Substitutions in an antibody Fv against an Acinetobacter Sel1 repeat protein

The starting design is an antibody Fv that sits across the helices and adjoining loops of a Sel1 repeat-containing protein from Acinetobacter. All structures and binding outcomes here come from computation, and none from measurement.

Target sequence, possibly a single domain: MNFKKATDDAEHLYSAGVITVQTQMDYRSGIQQLETAAKAGHAKAAMFLSQLYQQGFRVERDSMKAQYWENYVYQIA

Starting design: VH: QVQLVQSGAEVKKPGASVKVSCKASGYVSSFSAVSWVRQAPGQGLEWMGWILPAFGVTSYNQKLQGRVTMTTDTSTSTAYMELRSLRSDDTAVYYCARESSTSSTVLVYWGQGTLVTVSS VL: DIVMTQSPDSLAVSLGERATINCKSSQSLYNKNDKKNYLTWYQQKPGQPPKLLIYWASTRASGVPDRFSGSGSGTDFTLTISSLQAEDVAVYYCQSDYDAPYTFGQGTKLEIK

Predicted complex (target, then binder):
Amino acid sequence: MNFKKATDDAEHLYSAGVITVQTQMDYRSGIQQLETAAKAGHAKAAMFLSQLYQQGFRVERDSMKAQYWENYVYQIA
Amino acid sequence: QVQLVQSGAEVKKPGASVKVSCKASGYVSSFSAVSWVRQAPGQGLEWMGWILPAFGVTSYNQKLQGRVTMTTDTSTSTAYMELRSLRSDDTAVYYCARESSTSSTVLVYWGQGTLVTVSS
Amino acid sequence: DIVMTQSPDSLAVSLGERATINCKSSQSLYNKNDKKNYLTWYQQKPGQPPKLLIYWASTRASGVPDRFSGSGSGTDFTLTISSLQAEDVAVYYCQSDYDAPYTFGQGTKLEIK
């Protein structure tokens, strides 16, 4: 499985999104950044979103959202 | 059961760097953060930062940013913390710690600690 | 940065008696989205790494005896040891897990009277 290199903008959104969600309780903008990066082809952003909902860290656990983003990883590959 | 085994004690001069390793001796998810915490002799605990191995993202305590780098090698289940431009007040026991498998900030597993002594 | 302040700095309690340690944060640790207080308690015995006792203010970690309990919300938190045992002699730390940096309180040394 080979992932294409994400754009610089997608890589920035991914890193900023992860840091925001993991380190700030006001995480909504971080989730939006991660969603934008994932939809622009950033596989690790989609992986992070899947894990976030699977674990329920600081958000309500949501297995359907976790599965959605897990499936999205495979669509990018 | 996860055991975190850290590299041995080090003696350094001011201005040098130190790199401490932390190897997991059991299954641990690369989606679980590795955190580093230090404790100066006779003092309290100080959070230094964390790294998410699967994602390659780090967050550092701003008081140490610029001098600290955290990395991982997932093939050997080993995390590293490098502290540069050492000063005498960096003398401390350095701990690695990890969550069990769920929350990224609840630290269940702790390494045995690595004493780093900085003296001229 | 969230400042964590413990009281007292040290405490001596007779075997079998109740020990109470307080922790105050400079801002609320309550997250309305998951309804949890992001406050963690650790025990540290001499020469050992810290040991997790309580997370989310009141949830006991696996293997922690029932005599340890946590309470409080927002900015004010308490660790209680209902019947002190000899092996409970240690330094106790609270920690904010709310926003980075994840700061610790200065510690409370607990001794047998």
């Amino acid at each position: 499985m080979n992932f294409k290199k994400a754009t610089d903008d997608a890589e920035h959104l991914y890193s900023a999104g992860v840091i925001t969600v993991q380190t700030q309780m006001d995480y909504r903008s971080g989730i939006q950044q991660l969603e934008t990066a994932a939809k622009a082809g950033h596989a690790k952003a989609a992986m992070f979103l899947s894990q976030l909902y699977q674990q329920g860290f600081r958000v309500e656990r949501d297995s359907m959202k976790a599965q959605y983003w897990e499936n999205y990883v495979y669509q990018i590959a | 059961q996860v055991q975190l085994v850290q590299s041995g004690a080090e003696v350094k001069k001011p201005g040098a760097s130190v790199k401490v390793s932390c190897k997991a001796s059991g299954y641990v998810s690369s989606f679980s953060a590795v955190s580093w915490v230090r404790q100066a002799p006779g003092q309290g605990l100080e959070w230094m930062g964390w790294i998410l191995p699967a994602f390659g993202v780090t967050s550092y305590n701003q008081k140490l940013q610029g001098r600290v780098t955290m990395t991982t090698d997932t093939s050997t289940s080993t995390a590293y913390m490098e502290l540069r431009s050492l000063r005498s007040d960096d003398t401390a026991v350095y701990y690695c710690a990890r969550e069990s498998s769920t929350s990224s900030t609840v630290l269940v597993y702790w390494g045995q600690g690595t004493l780093v002594t900085v003296s001229s | 940065d969230i400042v964590m302040t413990q009281s007292p700095d040290s405490l001596a309690v007779s075997l079998g008696e109740r020990a109470t340690i307080n922790c105050k944060s400079s801002q609320s640790l309550y997250n309305k989205n998951d309804k949890k207080n992001y406050l963690t308690w650790y025990q540290q015995k001499p020469g050992q790494p810290p040991k997790l006792l309580i997370y989310w203010a009141s949830t006991r970690a696996s293997g922690v005896p029932d005599r340890f309990s946590g309470s409080g919300s927002g900015t004010d938190f308490t660790l209680t040891i209902s019947s002190l045992q000899a092996e409970d002699v240690a330094v106790y730390y609270c920690q904010s897990d709310y926003d980075a940096p994840y700061t610790f309180g200065q510690g409370t040394k607990l001794e047998i009277k």

Binder residues carry H: for the heavy chain or L: for the light chain, and target residues have no prefix. Numbering runs sequentially along each chain rather than following an antibody scheme.

The heavy chain covers the helices. H:F31 lies against M47 and Q51, while H:W50, H:L52, H:F55 and H:V57 of CDR-H2 spread over Y14, V18, I19, Q22, T23, M47 and F48. H:T105 reaches the loop residue F57. The light chain's CDR-L1 and CDR-L3 gather around the loop residues M25 and R58 and also hydrogen-bond to Q22, T23 and Y27. Each mutant is made from, and compared with, the best design so far, called the working design.

What does L:Y102→I do in CDR-L3?

Result: Predicted affinity falls sharply. The tyrosine hydrogen-bonds to R58 and the backbone of Q22, whereas the mutant cannot be placed reliably on the target. Isoleucine is shorter and has no polar group, so the loss of those bonds is a likely cause.

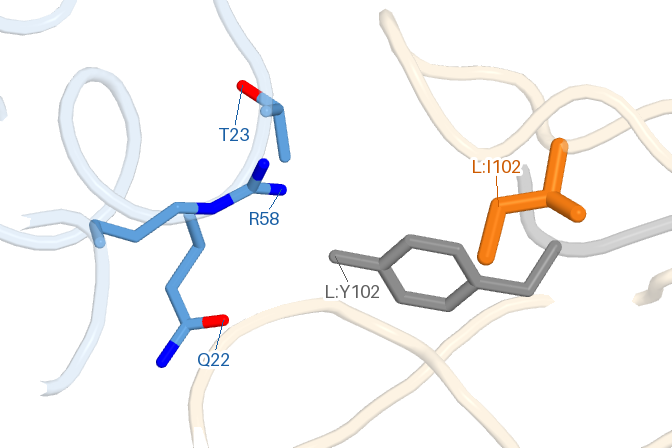
L:Y102→I beside Q22, T23 and R58, with the old side chain in gray, the new one in orange and target residues in blue. Only one of the repeated predictions is pictured each time, with dashes for its possible hydrogen bonds; the description keeps to bonds found in a majority of the models.

How do H:F55→K in CDR-H2 and L:N31→E in CDR-L1 fare together?

Result: The pair is predicted to be strongly deleterious. H:F55 rests against Y14, M47 and F48 and bonds to Y14 through its backbone, while L:N31 touches M25 and bonds to the backbone of R58. No dependable binding arrangement emerges for the mutant. Partly burying either new charge could be costly, but the two effects cannot be separated.

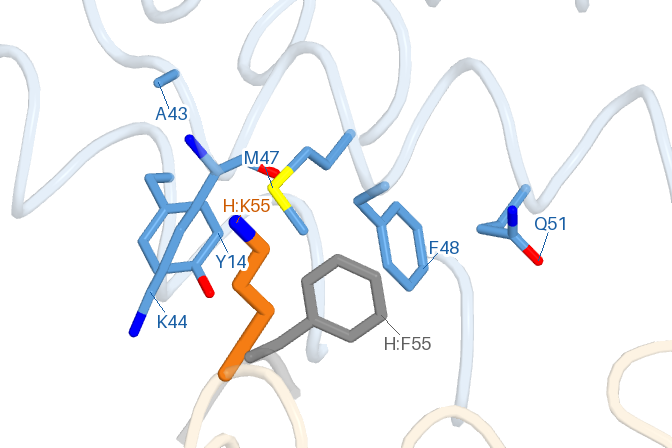
H:F55→K overlaid on the earlier pose, near Y14, K44, M47 and F48.

What follows from L:D97→Q with L:Y98→D in CDR-L3?

Result: This mutant is predicted to bind far more weakly. Both original residues hydrogen-bond to R58 through their backbones, and the tyrosine lies against M25. The mutant's position is uncertain. Aspartate is probably a poor partner for methionine, though either substitution might also disturb the loop.

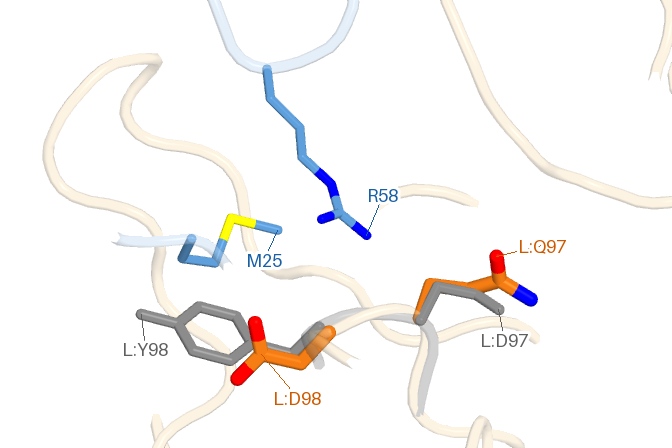
L:D97→Q and L:Y98→D overlaid on the earlier pose, with M25 and R58.

What is the effect of L:A100→S in the same loop?

Result: It is expected to hurt badly. The alanine nestles against T23, their backbones joined by a hydrogen bond, but serine yields no convincing complex. Its added hydroxyl may be hard to accommodate where the chains approach so closely.

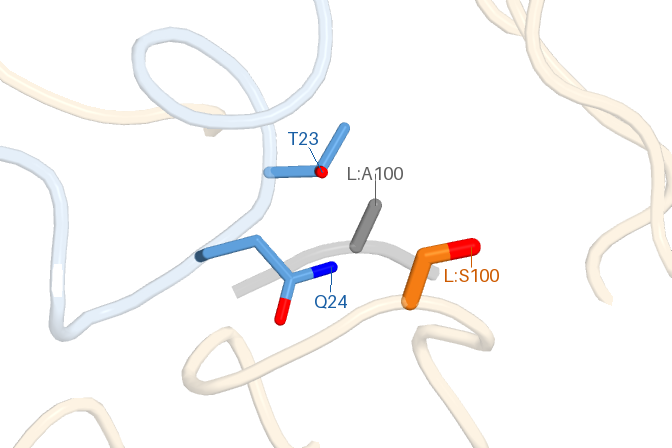
L:A100→S next to T23 and Q24.

How does H:V57→Y in CDR-H2 affect binding?

Result: Predicted affinity decreases greatly. Valine fits against Y14, V18 and I19 on a hydrophobic helix face, and with tyrosine the Fv finds no well-defined placement. The larger ring plausibly crowds a site suited to a compact side chain.

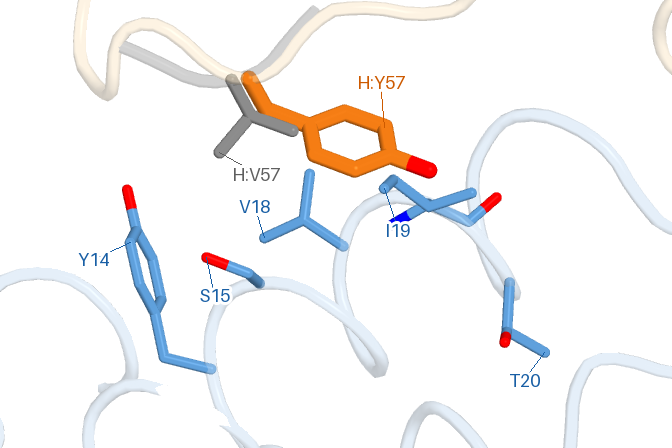
H:V57→Y superimposed on the earlier pose, beside Y14, S15, V18 and I19.

What happens with H:F55→V alone?

Result: Much weaker binding is predicted, and the starting design remains the working design. Phenylalanine spans Y14, M47 and F48, while the valine mutant has no trustworthy pose. Hydrophobicity alone seems insufficient here, and the reach and flat face of the ring probably matter.

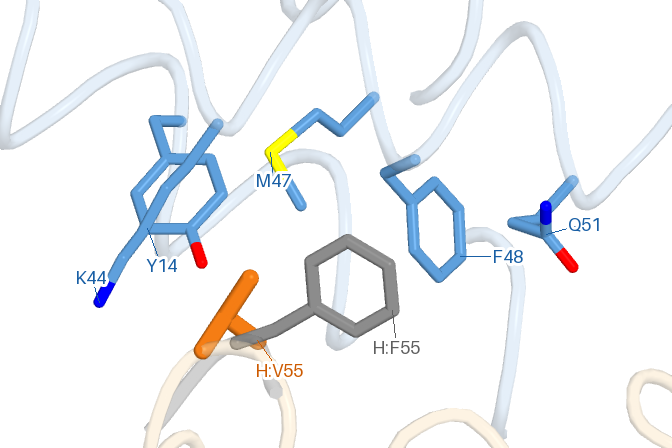
H:F55→V superimposed on the earlier pose, with Y14, M47, F48 and Q51.

What comes of H:S103→F in CDR-H3 together with L:N33→K in CDR-L1?

Result: Predicted affinity rises, and both substitutions enter the working design. The serine only grazes F57, but phenylalanine settles among F48, Q51, L52, Q55 and F57. Meanwhile, L:N33 gives up its packing and hydrogen bond with Y27, which the lysine scarcely reaches. Covering a largely hydrophobic patch with the new ring is a plausible explanation, although neither substitution is tested alone.

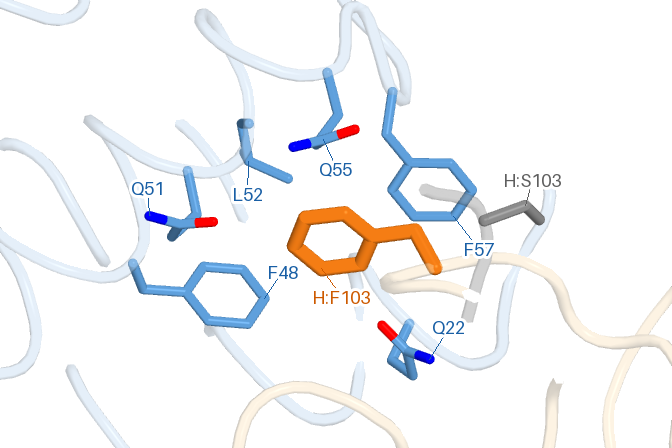
H:S103→F among F48, Q51, L52, Q55 and F57.

What does H:S30→I do in CDR-H1?

Result: It is predicted to be deleterious and is dropped. Neither residue keeps a steady contact with the target. Elsewhere, H:E99 gains a hydrogen bond to Q55, and L:K33 comes near the similarly charged K65. Repulsion might outweigh the new bond, but nothing at the substituted position explains the loss.

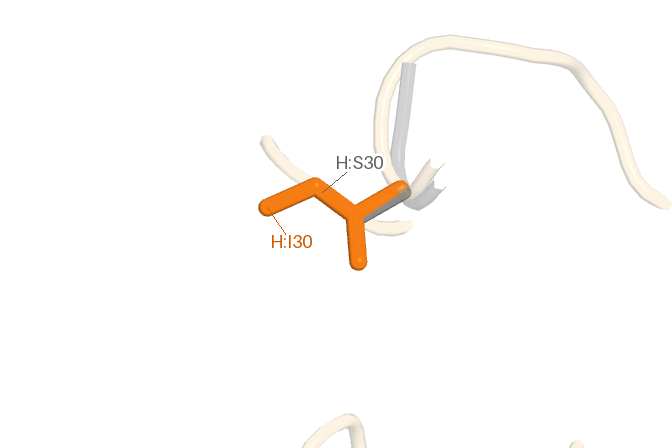
H:S30→I with the old binder overlaid on the new pose and no target residue near enough to draw.

How does L:Y98→I fare in CDR-L3?

Result: Predicted affinity drops steeply. In the working design the tyrosine leans on M25, and with isoleucine the complex cannot be modelled with confidence. Aromatic rings pair well with methionine, which may be why neither this branched side chain nor the earlier aspartate appears to replace it.

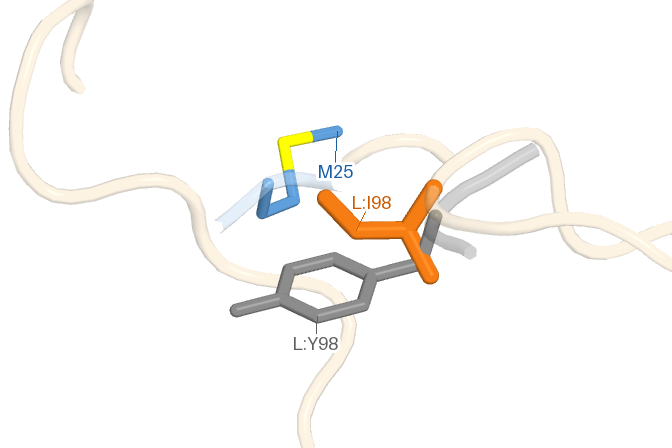
L:Y98→I laid onto the earlier pose, beside M25.

What is the outcome of H:F55→S?

Result: The mutant is predicted to bind more weakly. Serine touches Y14, but the backbone hydrogen bond to it is lost, along with this position's packing against M47 and F48. The Fv shifts, bringing H:F31 onto F48 and H:V57 onto S15. These contacts may compensate in part, which could explain a milder loss than valine causes in the starting design.

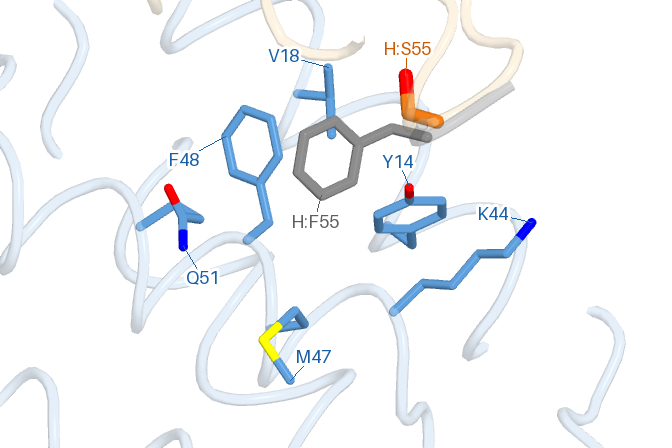
H:F55→S near Y14, V18, M47 and F48.

How does the design respond to L:N31→R in CDR-L1?

Result: The substitution is expected to hurt severely. Asparagine sits against M25, whereas arginine leaves the Fv without a reliable pose. Taken with the earlier glutamate double mutant, this suggests that long, charged side chains of either sign fit poorly here.

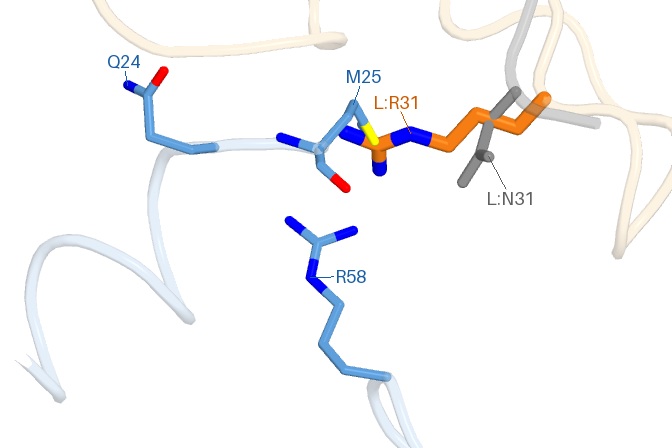
L:N31→R laid onto the earlier pose, with Q24, M25 and R58.

What does H:V106→I do in CDR-H3?

Result: It is predicted to be beneficial and joins the working design. Neither valine nor isoleucine contacts the target consistently, but L:K33 now hydrogen-bonds to Y27. The extra carbon may adjust packing within the Fv and so reposition its loops, though the contacts do not establish this.

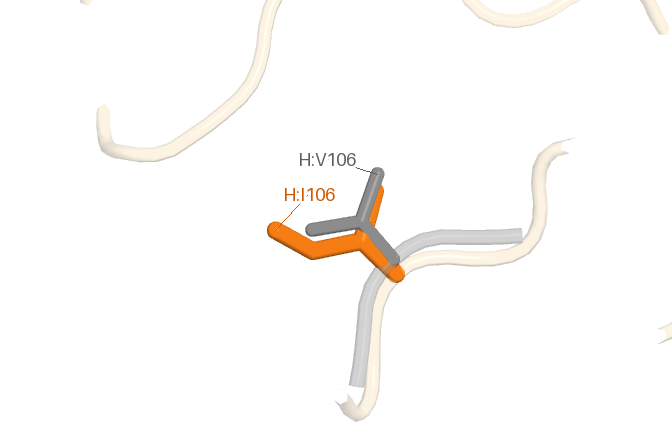
H:V106→I, with no target residue close enough to show.

What follows from L:P101→H in CDR-L3?

Result: Predicted affinity decreases. Neither residue has a lasting target contact, yet the Fv adopts a different pose. Proline restricts the backbone, so it may help hold its neighbours L:A100 and L:Y102 in place against T23 and Q22.

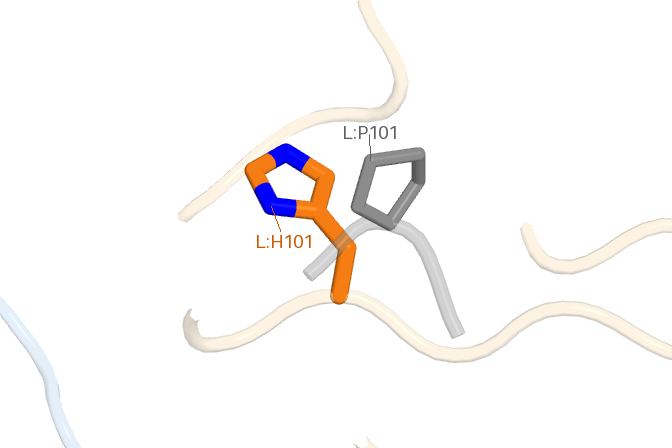
L:P101→H with the old binder superimposed on the new pose and no target residue in range.

How do H:S30→I and H:V34→L act together in CDR-H1?

Result: Binding is predicted to be far weaker. Neither position engages the target steadily before or after, but the Fv docks differently. Leucine might disturb the packing beneath the loop, although its share is unclear because H:S30→I is already unfavorable alone in an earlier working design.

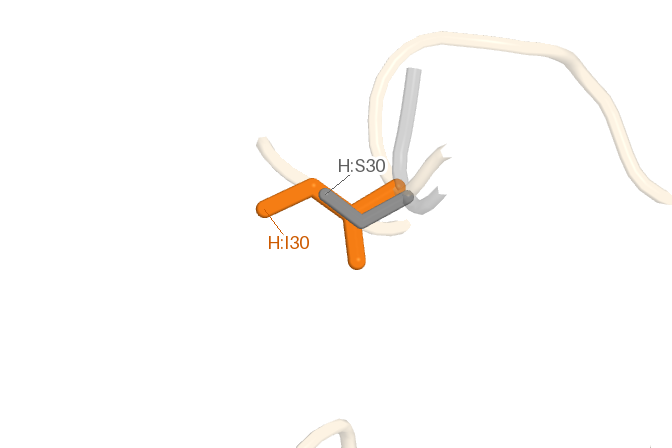
H:S30→I with the old binder laid onto the new pose and no target residue nearby.

What happens with H:T105→R in CDR-H3?

Result: A large fall in predicted affinity follows. In the working design the threonine merely brushes Q22. The mutant sits differently, with arginine in marginal contact with Q55 and R61. A long, positive side chain may not fit the previous arrangement, but such light contacts say little about the cause.

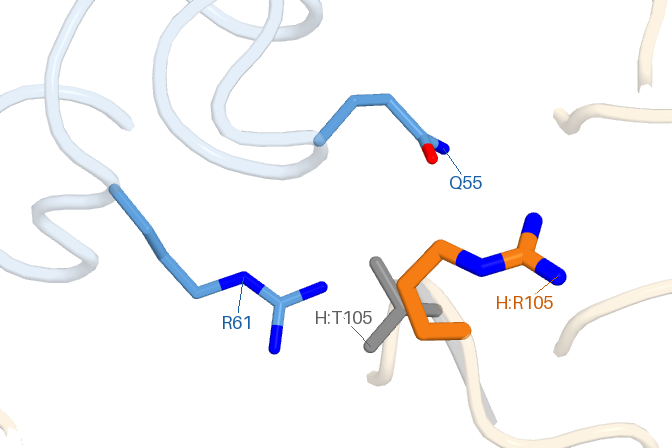
H:T105→R near Q55 and R61, with the old binder overlaid on the new pose.

What does L:A100→S do in the current working design?

Result: It is again predicted to be strongly deleterious. This time serine keeps both the packing and the backbone hydrogen bond that alanine makes with T23, so the local contacts do not explain the loss. L:K33 does come near R28, and repulsion between their positive charges may contribute.

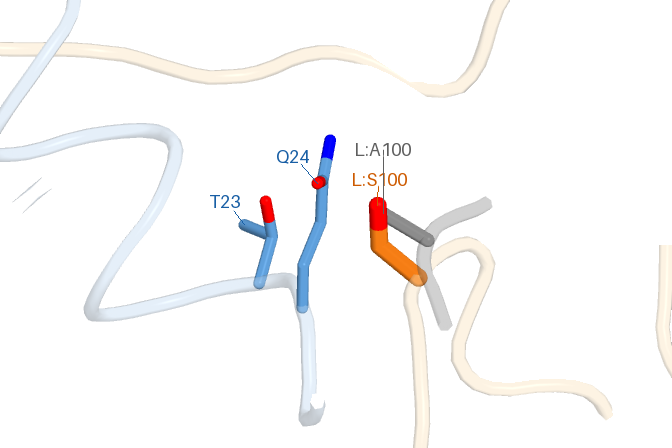
L:A100→S alongside T23 and Q24.

What comes of combining H:S30→I with L:A100→S?

Result: The combination is expected to hurt. The Fv takes another pose, in which L:S100 has left T23 and only skims G56, while H:I30, like the serine it replaces, has no stable contact. Losing the hold on T23 probably matters, but why the penalty is smaller than for L:A100→S alone is unexplained.

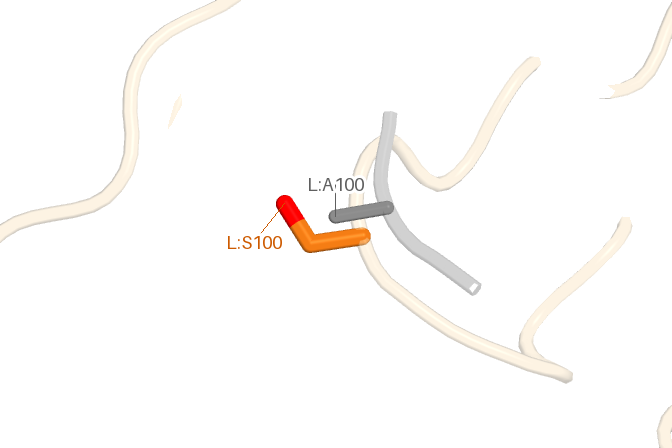
L:A100→S with the old binder overlaid on the new pose and no target residue close enough to draw.

How does H:T105→R fare alongside L:A100→S?

Result: This mutant is predicted to bind much more weakly. In a changed pose, arginine lies against Q55 and R61 and hydrogen-bonds to Q55, where threonine only brushed Q22. Serine, however, loses the alanine's hold on T23 and finds no steady partner. The added contacts apparently cannot make up for the arrangement that is lost.

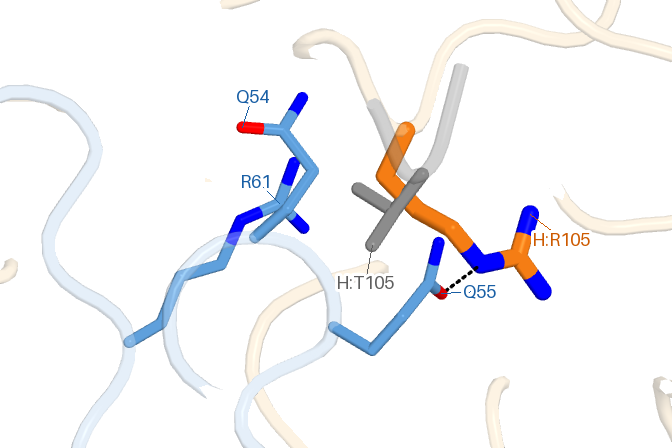
H:T105→R beside Q54, Q55 and R61, with the old binder laid onto the new pose.

The best design overall carries H:S103→F, H:V106→I and L:N33→K. It is predicted to bind far more tightly than the starting design, and its interface is modelled with moderate confidence.

Final design: VH: QVQLVQSGAEVKKPGASVKVSCKASGYVSSFSAVSWVRQAPGQGLEWMGWILPAFGVTSYNQKLQGRVTMTTDTSTSTAYMELRSLRSDDTAVYYCARESSTFSTILVYWGQGTLVTVSS VL: DIVMTQSPDSLAVSLGERATINCKSSQSLYNKKDKKNYLTWYQQKPGQPPKLLIYWASTRASGVPDRFSGSGSGTDFTLTISSLQAEDVAVYYCQSDYDAPYTFGQGTKLEIK

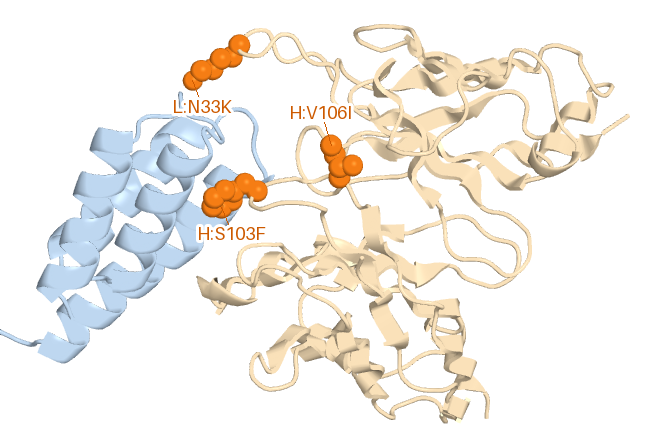
The whole final complex, with the target in pale blue, the binder in pale orange and the side chains that differ from the start as orange spheres.

On this target's helices, the predictions favor hydrophobic side chains matched in size to each site. That means an aromatic ring at H:F55 over M47 and F48, compact H:V57 against Y14, V18 and I19, and H:W50, never varied, across I19, Q22 and T23. They also favor H:F103 in the patch around F48, L52 and F57, tested only together with L:K33, and H:I106, which seems to act indirectly.

On the light chain, the predictions favor a close fit to the stretch from Q22 to M25. Small, neutral L:N31 and aromatic L:Y98 meet M25, L:A100 lies backbone to backbone with T23, and L:Y102 bonds to the backbone of Q22, with L:P101 probably shaping the loop. They argue against replacing the tested aromatics with smaller or charged residues, enlarging H:V57, adding a hydroxyl at L:A100, or putting long, charged side chains at L:N31 or H:T105. Added bulk at H:S30, alone or with H:V34→L, is also disfavored, even though neither position steadily touches the target.